A methionine on a loop of the target lies amid a site rich in arginines. The target is the nucleotide exchange factor GrpE from Streptomycetaceae, and the binder is a nanobody. All structures and effects on binding here are computed, and none has been tested by experiment.

Target sequence: MIDVSEPVEPCALASEFTAALARQQQLAERREEVVTRLHDEVERLRRGEMETALDLVRHSLIRLHDQILRQAEHVTAPLGVDELRDLLTALADEAADTVARTGVERYVPRPGEEFDMVLHRPVGRVAAEGPETDRTVARVVAAGFVQGERVVRKADVVVSRWEPDTP

Starting nanobody: EVQLVESGGGLVQPGGSLTLSCAASGFFVSLTNAAWYRQAPGKKRELVAYIDTADPADYMKSVKGRFTISRDNAKNSVYLQMNSLRAEDTAVYYCAAGLDEGDDTYWGQGTLVTVSS

Predicted complex (target, then binder):
């Protein structure tokens, strides 16, 4: 009696190839799922960070509103020019403090500071008294605002210019 | 997209001359205040020359009379003509521009000027 070999099984290489393809497909699907979850989490965090930042600004503005009204309630007699200037200055300082809570600091150039196009917007010129004050800030028209090295708003300045020979 | 591209830097002997160019795209140079800054190794960046929208020019003391900033609106470019160059003029030169009403300052990548014998 002759022993007959078993029927040949499907090629083991073809089965391994099919299993490898299925694994790669499953890994791709997992990767896509992770990317989708990460995208959704980033969007959720971004919305939450935005609302937190907006609430900070809202509370700061409400505080400023209340401070202005308290100052108004304390005005019970006509103000002189100096008193009015002091009041308006105090309110501007409170507004700057409100802005500072967002990480943006008021910057007021000092007279005599060197002109710098990064920080300053020239809105006028005056004659310098000599060459040593050339290209310096003569007067501040409006404060600037900065966040670290980022300029949110340049300061408006009048610049001293030394021009001994006019064109 | 706003872009500033400097060119014209290189090696030059003392007493020599170079012209730096700054080509702008994404805005009109005629509407800007423009400047050249420089920074030598280990030193702070310093304002070399400034020109506003009305074309009065301004210079740091040590370059006055030797350097000229100018604007060519047709080529949308800002230039720095550097004459009588000295060793202390060696630095990376940066073009900077900002719209007259704007708060942002735009910068080029810089061009190296080396003054050496």
């Amino acid at each position: 009696m002759i022993d007959v070999s078993e029927p040949v099984e499907p090629c083991a290489l073809a089965s391994e190839f099919t299993a490898a393809l299925a694994r790669q497909q499953q890994l791709a699907e997992r990767r896509e799922e992770v990317v989708t979850r990460l995208h959704d989490e980033v969007e959720r965090l971004r919305r939450g960070e935005m609302e937190t930042a907006l609430d900070l600004v809202r509370h700061s503005l409400i505080r400023l509103h209340d401070q202005i009204l308290r100052q108004a309630e304390h005005v019970t007699a006509p103000l002189g020019v100096d008193e009015l200037r002091d009041l308006l200055t105090a309110l501007a300082d409170e507004a700057a403090d409100t802005v500072a809570r967002t990480g943006v600091e008021r910057y007021v150039p000092r007279p005599g500071e060197e002109f710098d196009m990064v920080l300053h917007r020239p809105v006028g010129r005056v004659a310098a008294e000599g060459p040593e004050t050339d290209r310096t800030v003569a007067r501040v028209v409006a404060a600037g605002f900065v966040q670290g090295e980022r300029v949110v708003r340049k300061a408006d300045v009048v610049v001293s210019r030394w021009e001994p020979d006019t064109p | 997209e706003v872009q500033l591209v400097e060119s014209g830097g290189g090696l030059v002997q003392p007493g020599g001359s170079l012209t730096l160019s700054c080509a702008a795209s994404g805005f009109f140079v005629s509407l800007t205040n423009a400047a050249w800054y420089r920074q030598a190794p280990g030193k702070k960046r310093e304002l070399v020359a400034y020109i506003d929208t009305a074309d009065p020019a301004d210079y740091m003391k040590s370059v006055k009379g030797r350097f000229t900033i100018s604007r060519d609106n047709a080529k949308n470019s800002v230039y720095l003509q550097m004459n009588s160059l000295r060793a202390e003029d060696t630095a990376v030169y940066y073009c900077a521009a900002g719209l007259d009403e704007g708060d942002d300052t735009y910068w080029g990548q810089g061009t190296l000027v080396t003054v050496s014998s």

Numbering is sequential along each chain, without an antibody scheme. Every residue named below with a number of 115 or higher is the target's, and the rest are the binder's. At the start, that methionine, M117, meets the binder's A35, Y37 and Y50, while CDR2 faces R125, R135 and R161, and CDR3 reaches R121. Each trial is compared with the working design, the best one so far.

## Trial 1: D58S

Q: What follows from D58S, which exchanges a CDR2 acid for serine?

A: Predicted affinity is higher, and D58S enters the working design. D58 forms a salt bridge with R135 but sits near the similarly charged D134. Serine still rests against R135, while P56 gains a backbone hydrogen bond to R161 and K64 a salt bridge with D165. Relief of repulsion may outweigh the lost bridge.

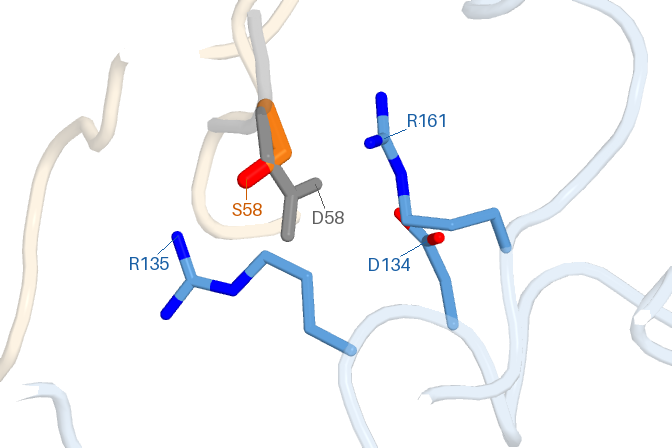
D58S, with the old side chain gray, the new one orange, and target D134, R135 and R161 blue. Dashes in these pictures mark polar contacts in a single prediction; a bond that most other predictions lack is treated as absent in the text.

## Trial 2: D103F

Q: How does the design fare with D103F in CDR3?

A: The modelled interface deteriorates sharply, so D103 stays. The aspartate pairs with R121, lies against V152 and R153, and hydrogen-bonds to the K154 backbone. Phenylalanine's side chain can make neither polar interaction, a likely cause, though the variant cannot be placed reliably.

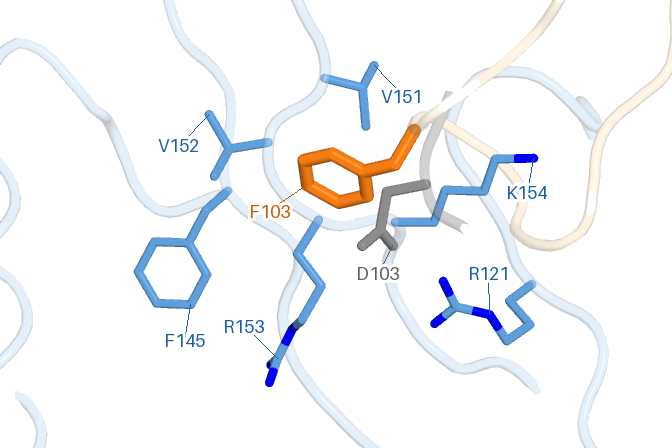
D103F laid onto the earlier pose, near target R121, V152, R153 and K154.

## Trial 3: Y50W and D103I

Q: What happens when Y50W in CDR2 accompanies D103I in CDR3?

A: Predicted affinity is far lower, and neither replacement is kept. No dependable binding geometry emerges. Tryptophan may crowd F115 and M117, where Y50 rests, and isoleucine cannot pair with R121, but their effects cannot be separated.

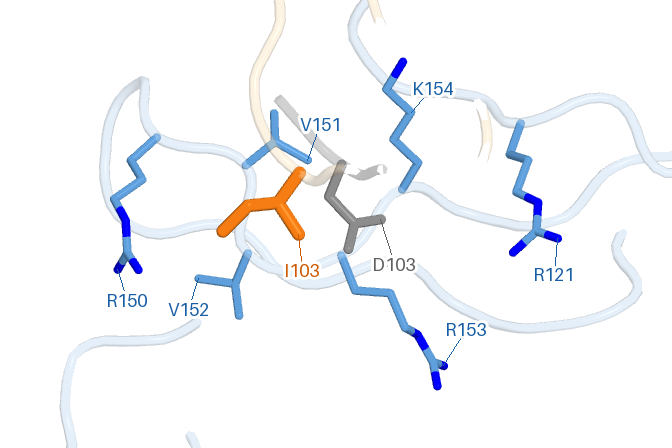
D103I beside target R121, V152, R153 and K154.

## Trial 4: A96Y and T105A

Q: What do A96Y and T105A do together in CDR3?

A: The modelled interface deteriorates greatly, and both are dropped. A96 only grazes M117, as T105 does M117, V118 and K154. Tyrosine might be too bulky here, but with two replacements and an uncertain pose, that is conjecture.

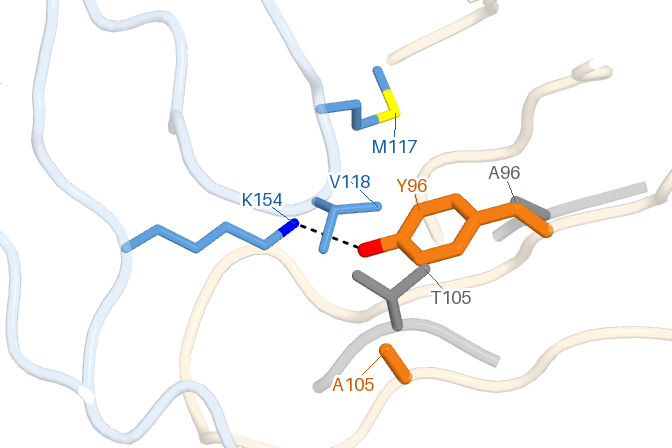
A96Y and T105A with target M117, V118 and K154.

## Trial 5: G98S

Q: G98S adds a small polar side chain to CDR3. What results?

A: The modelled interface improves, and G98S is carried forward. Glycine only brushes M117, whereas serine hydrogen-bonds to K154. A hydroxyl is a suitable partner for lysine, and this added bond plausibly explains the gain.

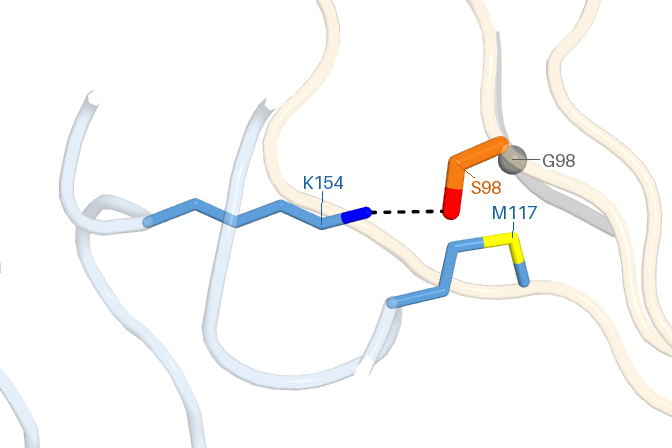
G98S beside target M117 and K154.

## Trial 6: Y50M

Q: What is the effect of Y50M, a flexible chain in place of a CDR2 ring?

A: Predicted affinity is much lower, so Y50 remains. Tyrosine lies against F115 and M117, while the methionine variant has no trustworthy pose. Hydrophobic character alone seems insufficient here.

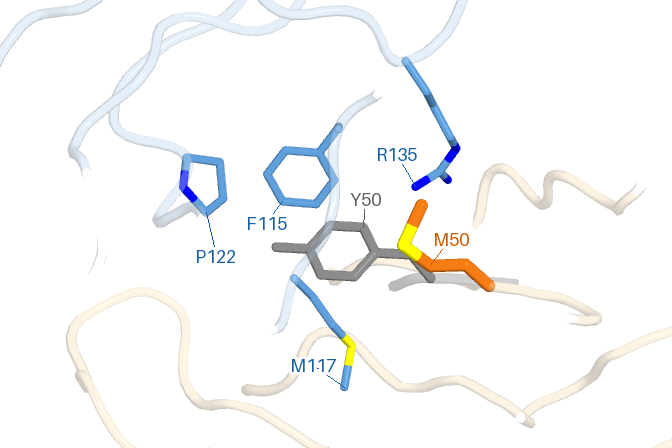
Y50M among target F115, M117, P122 and R135.

## Trial 7: Y50V

Q: How does Y50V, with its short branched side chain, compare?

A: It gives far lower predicted affinity and is set aside. Its placement is unresolved, but valine is probably too short to span F115 and M117. Together with Y50M, this suggests that the patch suits tyrosine's broad, flat ring.

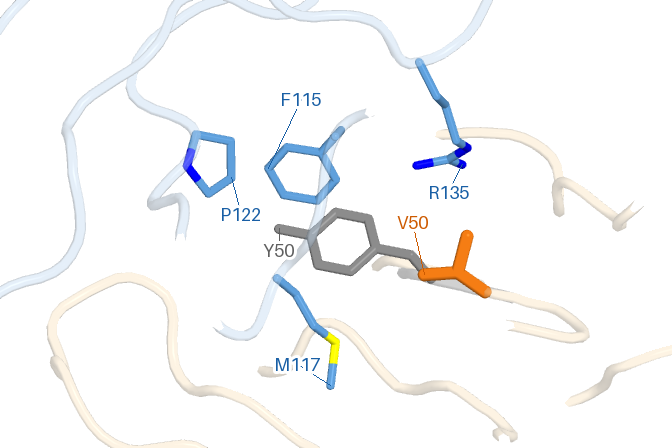
Y50V among target F115, M117, P122 and R135.

## Trial 8: Y59H

Q: What comes of Y59H, a smaller, more polar ring in CDR2?

A: The modelled interface deteriorates severely, and Y59 is retained. In the working design it touches R135 only lightly, and histidine makes no lasting contact. The binder shifts: D52 gains salt bridges with R125 and R161, and D55 with R161, but the backbone hydrogen bonds from L47 to R135 and A57 to R161 vanish, as does S58's packing against R135. Y59 may help to support the shape of CDR2.

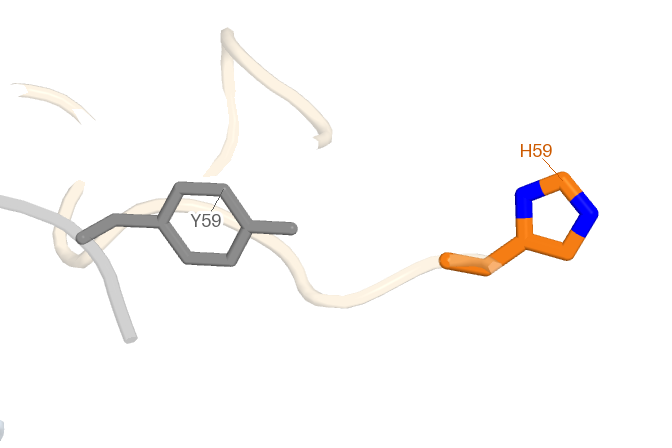
Y59H, with the old binder laid onto the new pose and no target residue close enough to draw.

## Trial 9: E101S

Q: What does removing a CDR3 charge with E101S do?

A: Predicted affinity is about the same, and the working design keeps E101. Both side chains merely skim R121, suggesting that this charge contributes little.

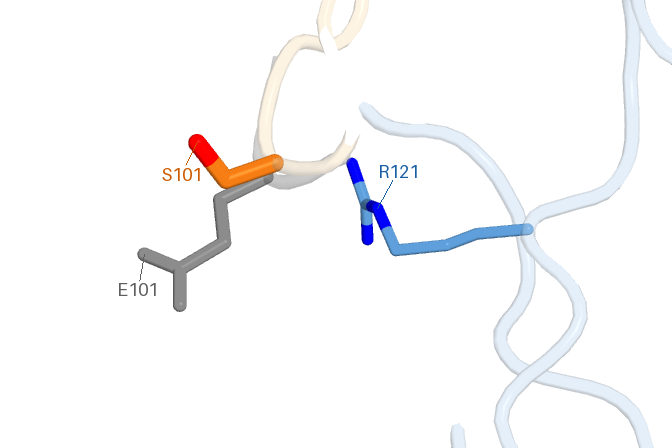
E101S near target R121.

## Trial 10: N33F

Q: N33F puts an aromatic ring in CDR1. How does the design respond?

A: Predicted affinity is much lower, so N33 stays. Asparagine scarcely meets M117, while phenylalanine presses against F115, M117 and P122. Y37 and A96 also gain packing against M117, and T105 a hydrogen bond to K154. However, Y50 loses its packing with M117, S58 with R135, and D103 with V152. The ring may displace contacts worth more than those it adds.

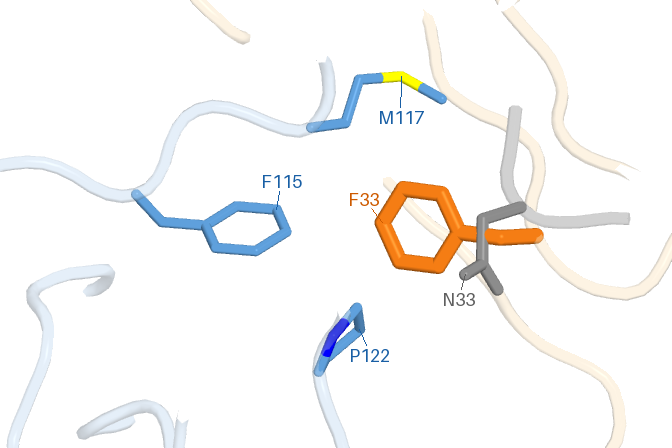
N33F with target F115, M117 and P122.

## Trial 11: A57E and S98I

Q: What is the result of combining A57E in CDR2 with S98I in CDR3?

A: A large deterioration of the modelled interface rules out the pair. In the working design, A57 has a backbone hydrogen bond to R161 and S98 bonds to K154. Isoleucine lacks serine's hydroxyl, which may matter, but the pose is unreliable and either replacement could be responsible.

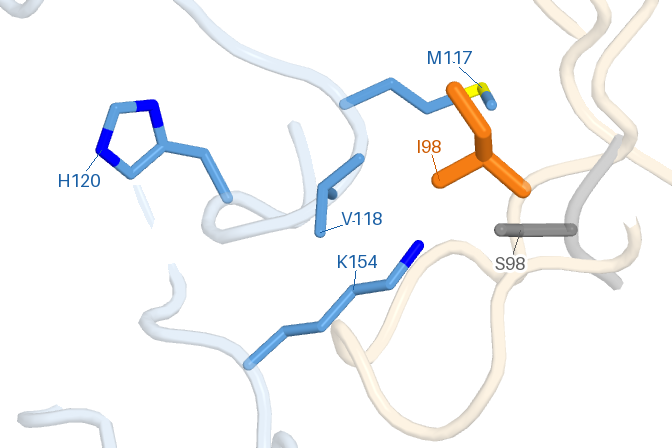
S98I laid onto the earlier pose, near target M117, V118, H120 and K154.

## Trial 12: S58G

Q: What happens when S58G removes this CDR2 side chain altogether?

A: Predicted affinity is lower, and serine stays. Its packing against R135 gives way to faint contact with R135 and R161, while Y50 trades M117 for R135. Since serine outranks both aspartate and glycine, a small neutral side chain appears to fit here.

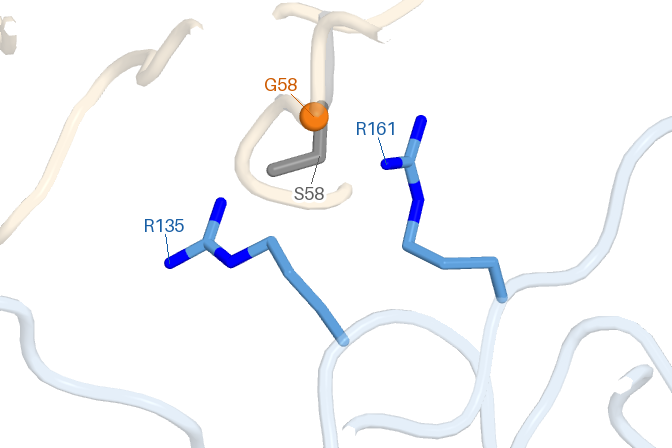
S58G beside target R135 and R161.

## Trial 13: P56D

Q: P56D introduces an acid into CDR2. What follows?

A: The modelled interface improves, and P56D joins the working design. Proline has only glancing contact with R125 and R161, whereas aspartate forms salt bridges with both. Its negative charge likely complements this pair of arginines.

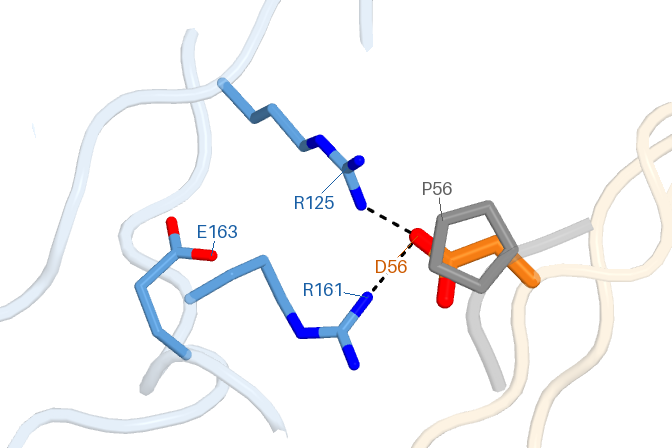
P56D with target R125, R161 and E163.

## Trial 14: T105I

Q: How does the more hydrophobic T105I fare in CDR3?

A: Predicted affinity is lower, so T105 remains. Threonine lightly touches M117, V118 and K154. Isoleucine settles against M117 and V118, but D103 loses its packing with V152. That disturbance, or the missing hydroxyl, may cost more than the new packing supplies.

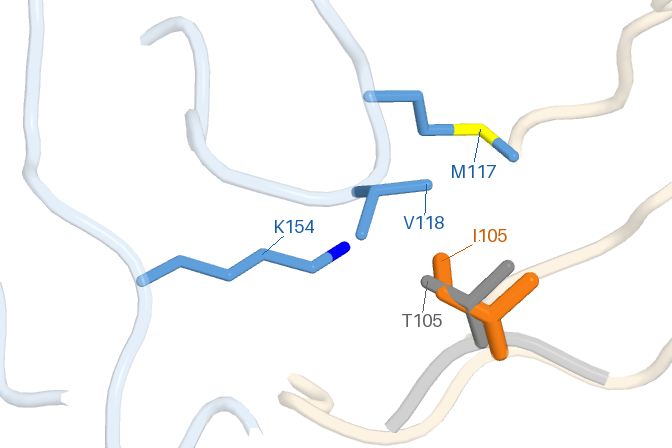
T105I near target M117, V118 and K154.

## Trial 15: E101V

Q: What changes with E101V, a nonpolar replacement in CDR3?

A: The modelled interface is essentially unchanged, and E101 stays. Valine, like glutamate and serine, hardly reaches R121, so this position appears tolerant.

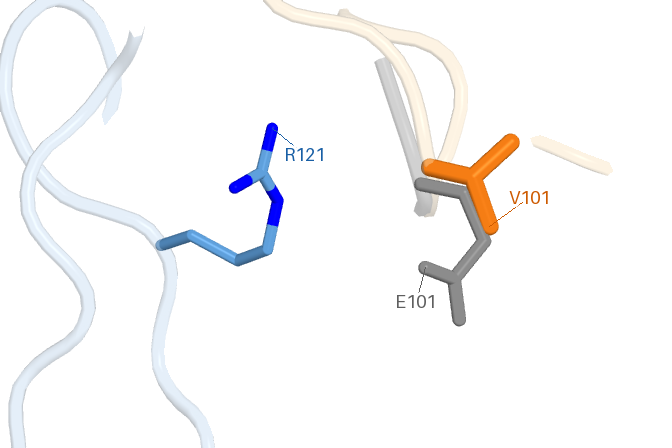
E101V near target R121.

## Trial 16: A97F and D103Q

Q: What do the CDR3 replacements A97F and D103Q produce?

A: The modelled interface deteriorates, and neither is adopted. Position 97 only grazes M117 either way. Glutamine keeps the R153 contact and the bond to the K154 backbone but loses the R121 salt bridge and V152 packing. G102 also loses its backbone bond to R121, although S98 gains packing against M117. The loosened hold on R121 is a plausible cause, but A97F may contribute.

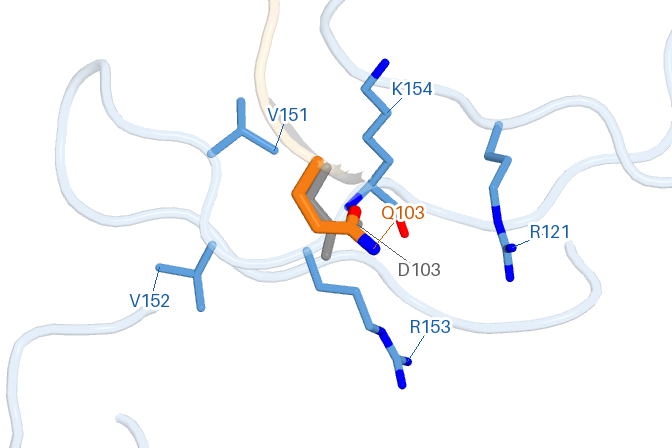
D103Q beside target R121, V152, R153 and K154.

## Trial 17: F28S and D100P

Q: What happens with F28S in CDR1 and D100P in CDR3?

A: Predicted affinity is higher, and both are kept. Position 28 has no stable target contact before or after. D100 only brushes R121, whereas P100 makes a backbone hydrogen bond to it, and S98 gains packing against M117. Proline may hold the loop in a suitable shape, though neither replacement is tested alone.

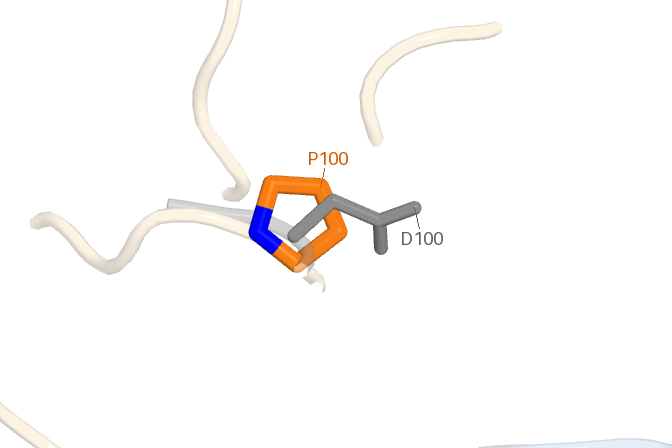
D100P, with no target residue close enough to draw.

## What the target wants

The best design overall carries F28S, P56D, D58S, G98S and D100P. Its predicted affinity is far higher than that of the start, and its interface is modelled with confidence.

Final nanobody: EVQLVESGGGLVQPGGSLTLSCAASGFSVSLTNAAWYRQAPGKKRELVAYIDTADDASYMKSVKGRFTISRDNAKNSVYLQMNSLRAEDTAVYYCAASLPEGDDTYWGQGTLVTVSS

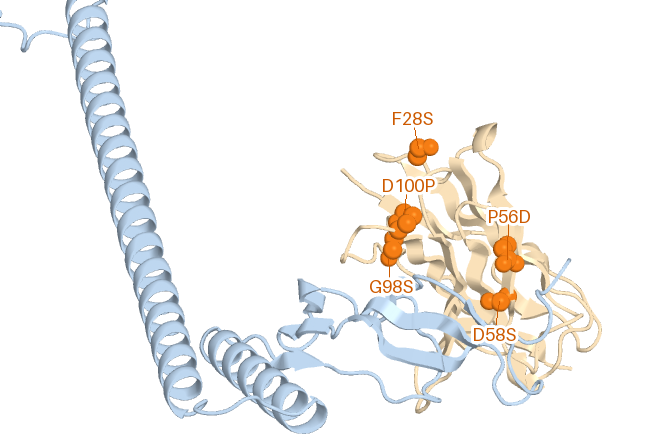
The whole final complex, with the target pale blue, the binder pale orange, and side chains that differ from the start as orange spheres.

The predictions favor a hydrophobic center in which A35, Y37, L47, Y50 and W107 cover the target's F115, M117 and V118, with tyrosine preferred at 50. Around it, they favor acids at 56, facing R125 and R161, and at 103, facing R121. Serine suits position 58, near the acidic D134, and position 98, beside K154. Backbone hydrogen bonds from L47, A57, P100 and G102 engage the arginines, while position 101 accepts varied side chains.

The predictions argue against hydrophobic replacements at 103, histidine at 59, and aspartate or glycine at 58. They also disfavor extra hydrophobic bulk near M117 at positions 33 and 105, where new packing comes with the loss of existing contacts.